Engineer: A tyrosine at the start of a helix, among charged neighbours, marks this site on the DUF3010 family protein from Roseomonas genomospecies 6.

The target sequence: MHVCGIDIRGKDIILVLGEASSDGLKVKALPRPKITIADADNAEQLRAAKTTLEGILREHAIERIVIKERQKSGMYKPGAASYKLETIVQLNDVCRSVEFLHTKTATKILRDADVEPPTADKQYCEEALLIATALALRETA

The starting minibinder, 82 residues long: NELLEAAVRRKVREYIAKIAEVVDNPGSSLEDIEDALSNLDYFLQKFLEENGDVDPEFYEEMAKLLEKVQAMIDDVEAEMAQ

The predicted pose of the binder on its target:
Amino acid sequence: MHVCGIDIRGKDIILVLGEASSDGLKVKALPRPKITIADADNAEQLRAAKTTLEGILREHAIERIVIKERQKSGMYKPGAASYKLETIVQLNDVCRSVEFLHTKTATKILRDADVEPPTADKQYCEEALLIATALALRETA
Amino acid sequence: NELLEAAVRRKVREYIAKIAEVVDNPGSSLEDIEDALSNLDYFLQKFLEENGDVDPEFYEEMAKLLEKVQAMIDDVEAEMAQ
Repeated sequence: MHVCGIDIRGKDIILVLGEASSDGLKVKALPRPKITIADADNAEQLRAAKTTLEGILREHAIERIVIKERQKSGMYKPGAASYKLETIVQLNDVCRSVEFLHTKTATKILRDADVEPPTADKQYCEEALLIATALALRETA
Repeated sequence: NELLEAAVRRKVREYIAKIAEVVDNPGSSLEDIEDALSNLDYFLQKFLEENGDVDPEFYEEMAKLLEKVQAMIDDVEAEMAQ
């Protein structure tokens, strides 16, 4: 089972790909594990981001997407660009299995499976890696 | 509270030192610089998202730093596009 963990931050879609196993996630390296848009009010840039995402999903035969669930409360909340990117992920034409996972739930899944939180080469991939690992463990248990 | 703020400032200094190290290394690519900046951007966004109840002056200081980091990322991305 091939999975994609996604963390949406600012104008970035951050991706971690891998193959699920009962031991967690066998990470598949991407040279650049993020998709960035410069102008979220530019429809062609939004289309390009969707096309790039779908190309990655298709190339790696991704069967499940999990998005880090974002808090919508507090003084600092997600901007309009990040919700547009979230929508692009949800509405992609390649992988229809898209779900949200909260960090606390993901951490609990790892703890219950006796798996140490994994480390990413790029620290900004850490949340995407965590939720993808949690999905992998949940689905192979 | 003061212990949380000190811990956050220490982490921020660590990220800034890594950015400086990458920038000063002649072998670094623009992608390497963007990655280092993105790590600090990630940390600050996570802090602001999770810690809305800290001292407002400290919160605003971190929010202003985040704006600067995001502007630097935009500059690097623009340079990469040339």

Analyst: That tyrosine is target Tyr124, and the binder meets it with its second helix. All structures and effects here are computed, with no experimental confirmation.

Engineer: The starting design is our baseline. Is D35G+L48Q, in helix 2, predicted to favour binding?

Analyst: No, it is strongly unfavourable. Binder Asp35 pairs with target Lys122 and hydrogen-bonds to Tyr124, while binder Leu48 rests against target Tyr76. The variant has no reliable docked structure, and the blame can't be divided between its mutations.

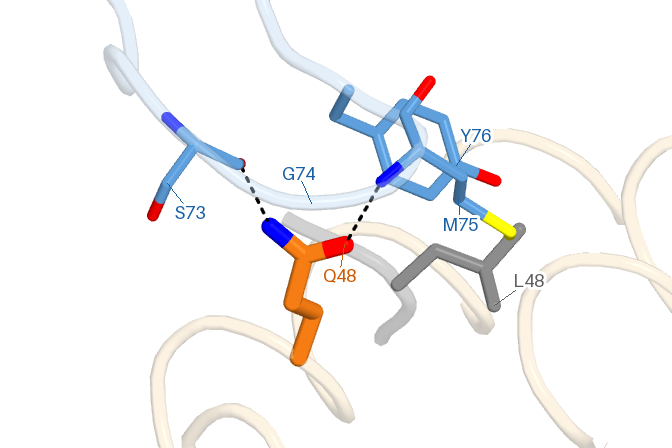
L48Q near target Met75 and Tyr76, with the old side chain gray, the new one orange and target residues blue. Here and below, any dashes link polar atoms that lie close in one sampled model; the discussion ignores those that don't recur across predictions.

Engineer: Weaker or stronger in the prediction: E31R, early in helix 2?

Analyst: Neither, so the baseline stays. Glutamate only grazes target Arg32. Arginine puts a like charge beside it, apparently at little cost.

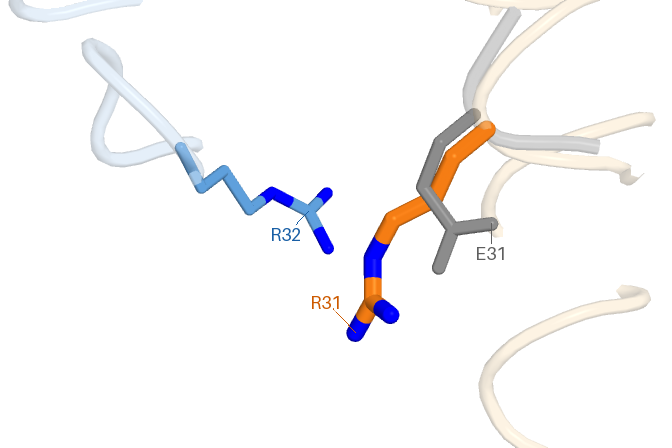
E31R beside target Arg32.

Engineer: Would G52E, in the loop after helix 2, loosen the modelled grip?

Analyst: No, it tightens it and becomes the baseline. Glycine hardly reaches target Met75, whereas glutamate lies against target Gly74. Binder Met80 also settles on target Arg32, though binder Glu49 loses its salt bridge to target Arg9. The added contact may outweigh that loss.

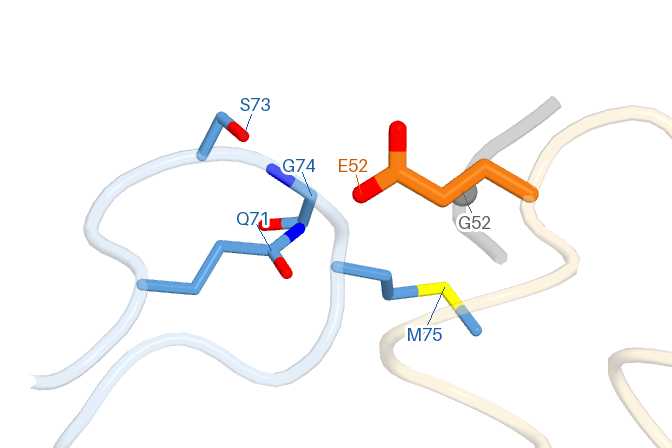
G52E near target Gly74 and Met75.

Engineer: Is S38M, midway along helix 2, expected to outperform that baseline?

Analyst: It is on par, and isn't kept. Methionine still touches target Tyr124 but can't make serine's hydrogen bond to target Lys34, and binder Met80 leaves target Arg32. Extra nonpolar bulk may roughly offset the losses.

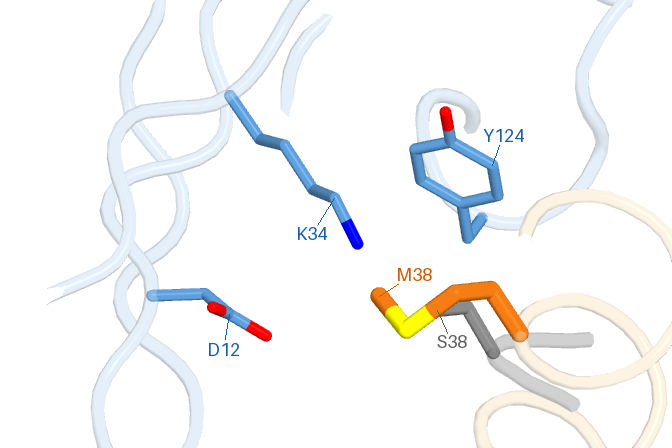
S38M with target Lys34 and Tyr124.

Engineer: Does E34A, also in helix 2, improve or spoil predicted binding?

Analyst: It spoils it. Binder Glu34 forms salt bridges with target Arg32 and Lys34. Alanine, short and uncharged, merely brushes the arginine, so the lost charge pairing is the likely cause.

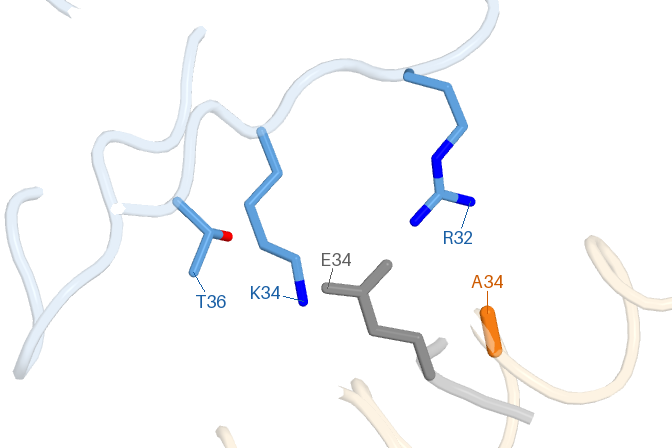
E34A with target Arg32 and Lys34.

Engineer: Is the modelled complex favoured by E49N+E52V, spanning the end of helix 2 and the loop?

Analyst: Disfavoured. Binder Glu49 only skims target Lys68 and Gln71, and asparagine there leans on target Tyr76. Valine, meanwhile, gives up binder Glu52's contact with target Gly74. That loss may matter, but neither mutation is isolated.

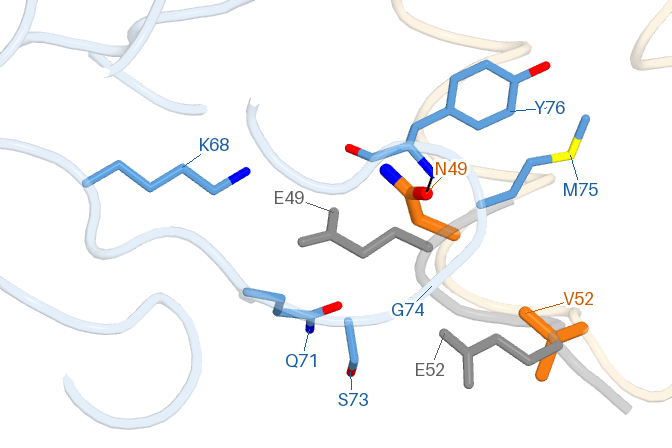
E49N+E52V near target Lys68, Gly74 and Tyr76.

Engineer: Is E31Q a favourable change in the prediction?

Analyst: Yes, and it joins G52E in the baseline. Where glutamate scarcely meets target Arg32, glutamine packs against it and hydrogen-bonds to the backbone of target Pro31. The amide can donate a hydrogen bond, which a carboxylate can't, and that plausibly helps.

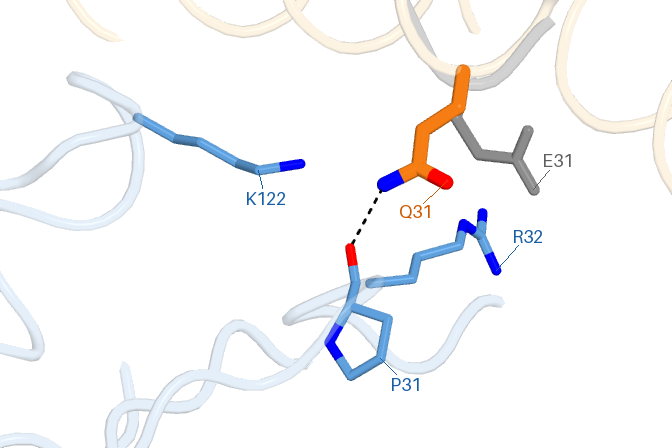
E31Q with target Pro31 and Arg32.

Engineer: Is predicted binding weaker or stronger with Q31H?

Analyst: Weaker, so glutamine stays. Histidine retains the contacts with target Pro31 and Arg32 and adds a hydrogen bond to target Lys122. The contacts don't explain the decline.

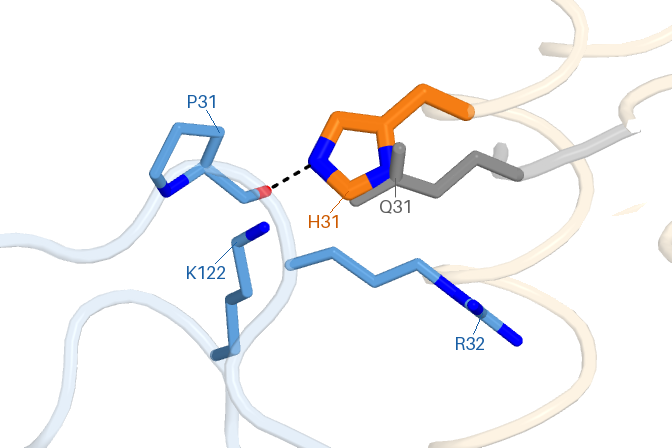
Q31H with target Pro31, Arg32 and Lys122.

Engineer: Would E49W+E77Y, in helices 2 and 3, lose grip in the model?

Analyst: Yes, severely. In this baseline, binder Glu49 pairs with target Lys68, and binder Glu77 with target Lys34. Tryptophan instead lies against target Gln71 and Tyr76, while tyrosine hydrogen-bonds to target Asp12, Lys34 and Thr36. Binder Gln31 loses its backbone bond too. Lost charge or added bulk, at either position, could be responsible.

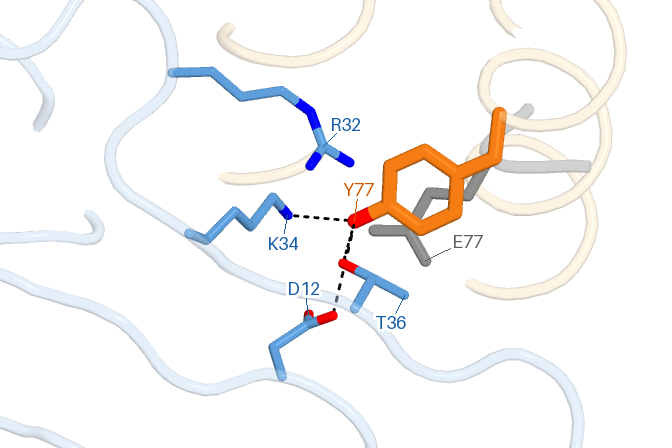
E77Y among target Asp12, Lys34 and Thr36.

Engineer: Is D35N predicted to beat the baseline?

Analyst: No, it falls far below, with no dependable placement on the target. Asparagine has nearly aspartate's shape but lacks its charge, suggesting that the salt bridge to target Lys122 anchors the interface. That loss alone could account for the D35G+L48Q result.

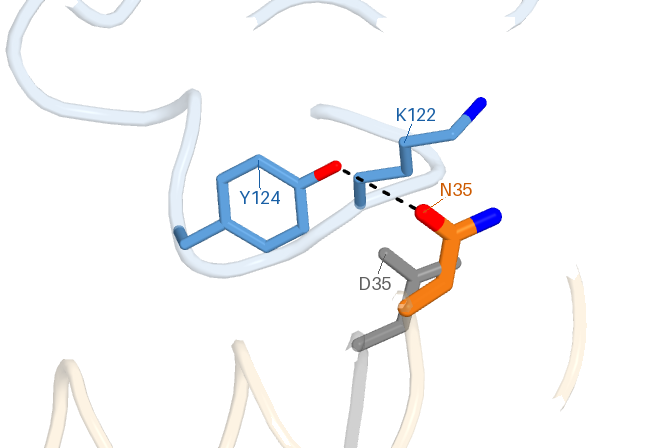
D35N with target Lys122 and Tyr124.

Engineer: Does E49L help or harm modelled binding?

Analyst: It seems to do neither, and isn't adopted. Leucine drops glutamate's contacts with target Lys68 and Tyr76, though binder Tyr59 now touches Tyr76. The salt bridge from this position looks dispensable.

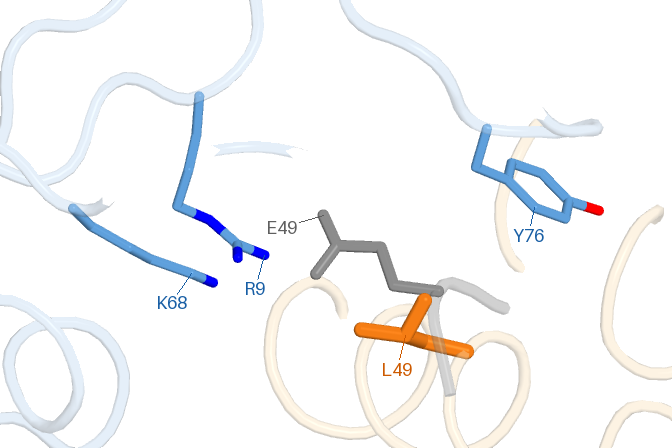
E49L near target Lys68 and Tyr76.

Engineer: Is complex formation predicted to be favoured by E34S?

Analyst: Disfavoured. Serine only grazes target Lys34, and binder Gln31 trades its usual contacts for a hydrogen bond to target Arg32. A small hydroxyl seems unable to replace glutamate's salt bridges.

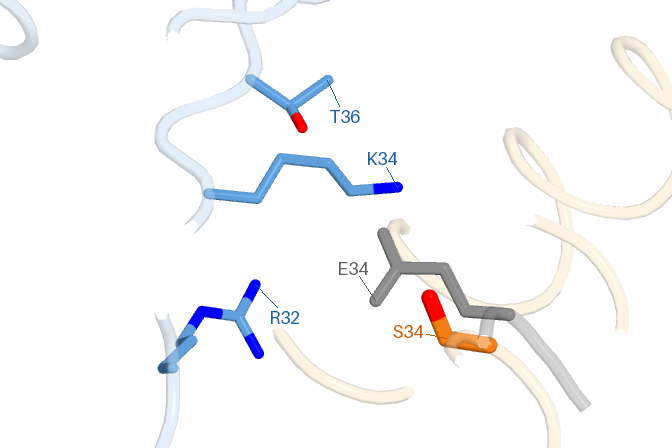
E34S with target Arg32 and Lys34.

Engineer: Is N39L, in the middle of helix 2, favourable in the model?

Analyst: No, it is highly unfavourable, and no convincing complex emerges. Binder Asn39 hydrogen-bonds to the backbone of target Gln123 and Tyr124. Leucine is similar in size but nonpolar, so it probably leaves those backbone groups unsatisfied.

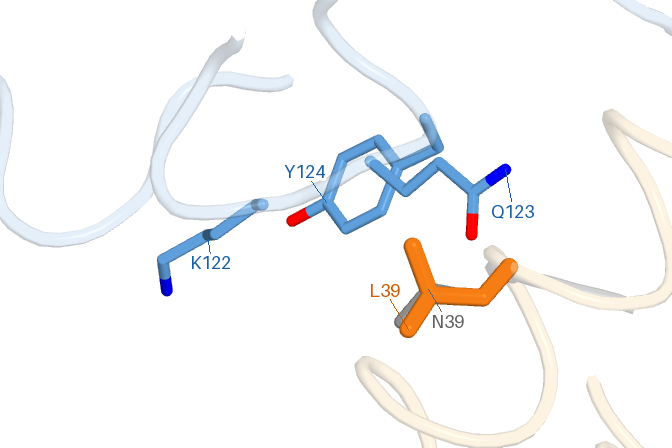
N39L laid onto the earlier design's pose, with target Gln123 and Tyr124.

Engineer: Weaker or stronger, as computed, with E49D?

Analyst: Weaker. The shorter acid loses target Lys68 and Tyr76, and binder Gln31 loses its backbone bond. Leucine gives up the same local contacts harmlessly, so they can't be the whole explanation. Aspartate's poorer fit to a helix may contribute.

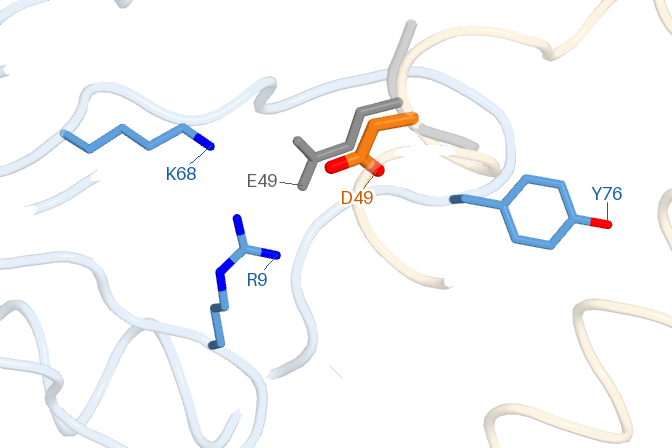
E49D near target Lys68 and Tyr76.

Engineer: Would E34Q loosen the predicted grip?

Analyst: Yes. Glutamine has glutamate's length yet holds no lasting target contact, and binder Glu77 also loses its salt bridge to target Lys34. Taken with alanine and serine, this points to negative charge as what binder position 34 needs.

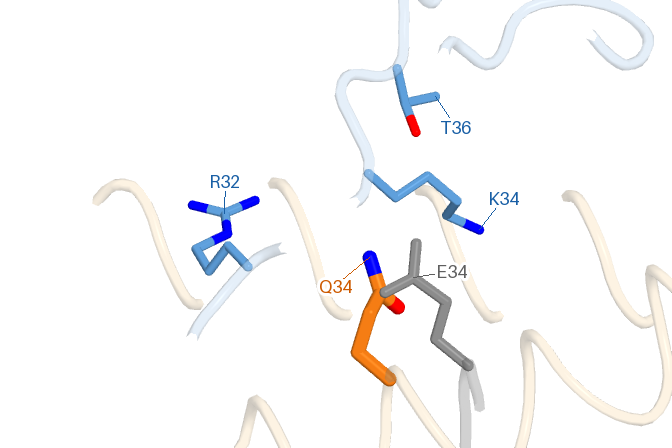
E34Q with target Arg32 and Lys34.

Engineer: Is E34P+Q45L, both in helix 2, expected to outperform the baseline?

Analyst: No, it underperforms by a wide margin. Proline abandons the salt bridges to target Arg32 and Lys34 and may distort the helix. Leucine still touches target Arg9 and Tyr76, but without binder Gln45's hydrogen bonds to them. Their shares of the damage are unresolved.

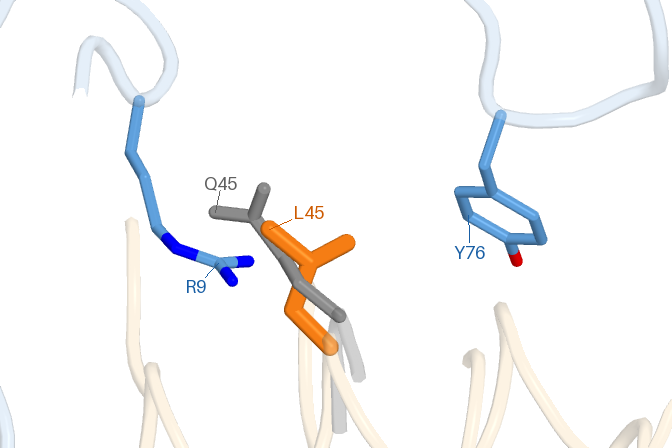
Q45L with target Arg9 and Tyr76.

Engineer: Does S38M+E77D improve or spoil predicted binding?

Analyst: It improves it and becomes the baseline. Methionine replaces serine's hydrogen bond to target Lys34 with packing against that lysine, and keeps touching Tyr124. Aspartate retains glutamate's salt bridge to target Lys34 and adds one to Arg32, although it remains near the like-charged Asp12. Binder Gln31 loses its backbone bond. S38M alone is neutral on an earlier baseline, which suggests aspartate contributes, but E77D is never tested separately.

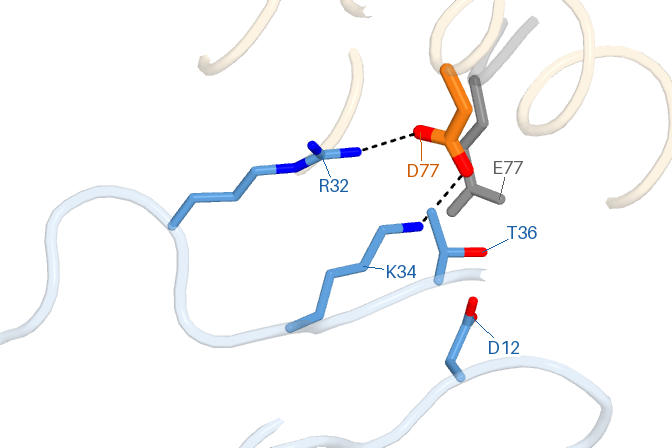
E77D among target Asp12, Arg32, Lys34 and Thr36.

Engineer: Is the modelled complex favoured or disfavoured by N39H?

Analyst: Disfavoured. Histidine sits against target Lys122, Gln123 and Tyr124 but misses asparagine's backbone hydrogen bonds. As with leucine, filling the space appears to be no substitute for them.

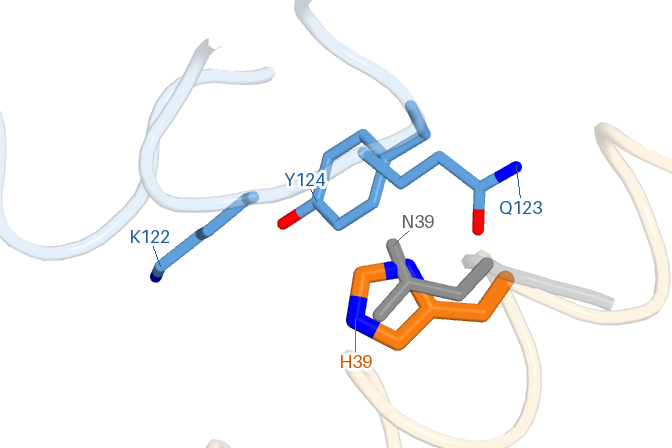
N39H with target Lys122, Gln123 and Tyr124.

Engineer: Which design comes out best overall?

Analyst: The one carrying E31Q+S38M+G52E+E77D. It is predicted to bind far better than the start, with a confidently modelled interface.

Its sequence: NELLEAAVRRKVREYIAKIAEVVDNPGSSLQDIEDALMNLDYFLQKFLEENEDVDPEFYEEMAKLLEKVQAMIDDVDAEMAQ

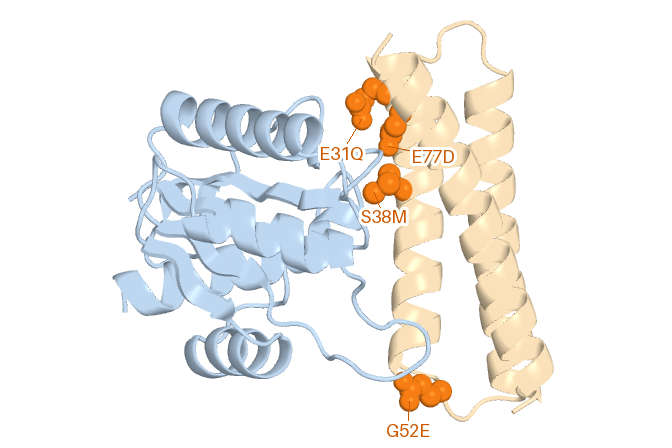
The whole final complex, target pale blue and binder pale orange, with side chains that differ from the start as orange spheres.

Engineer: So what does this target want from a binder?

Analyst: The predictions favour precise polar contacts from helix 2. Binder Asp35 supplies a negative charge for target Lys122, and binder Asn39 an amide for the backbone of target Gln123 and Tyr124. The basic patch of target Arg32 and Lys34 prefers acids: binder Glu34, supported by Asp77 when paired with Met38.

Around that core, they favour glutamine at binder position 31 and glutamate in the loop at 52. Binder Tyr42 against target Tyr124, and the salt bridges from binder Lys46 to target Glu127 and binder Asp74 to target Lys11, appear in the final model but are untested by mutation.

They argue against neutralising binder positions 34 or 35, and against leucine or histidine at 39, histidine at 31, aspartate at 49, or large aromatics at 49 and 77 together. Extra contacts alone don't guarantee better predicted binding.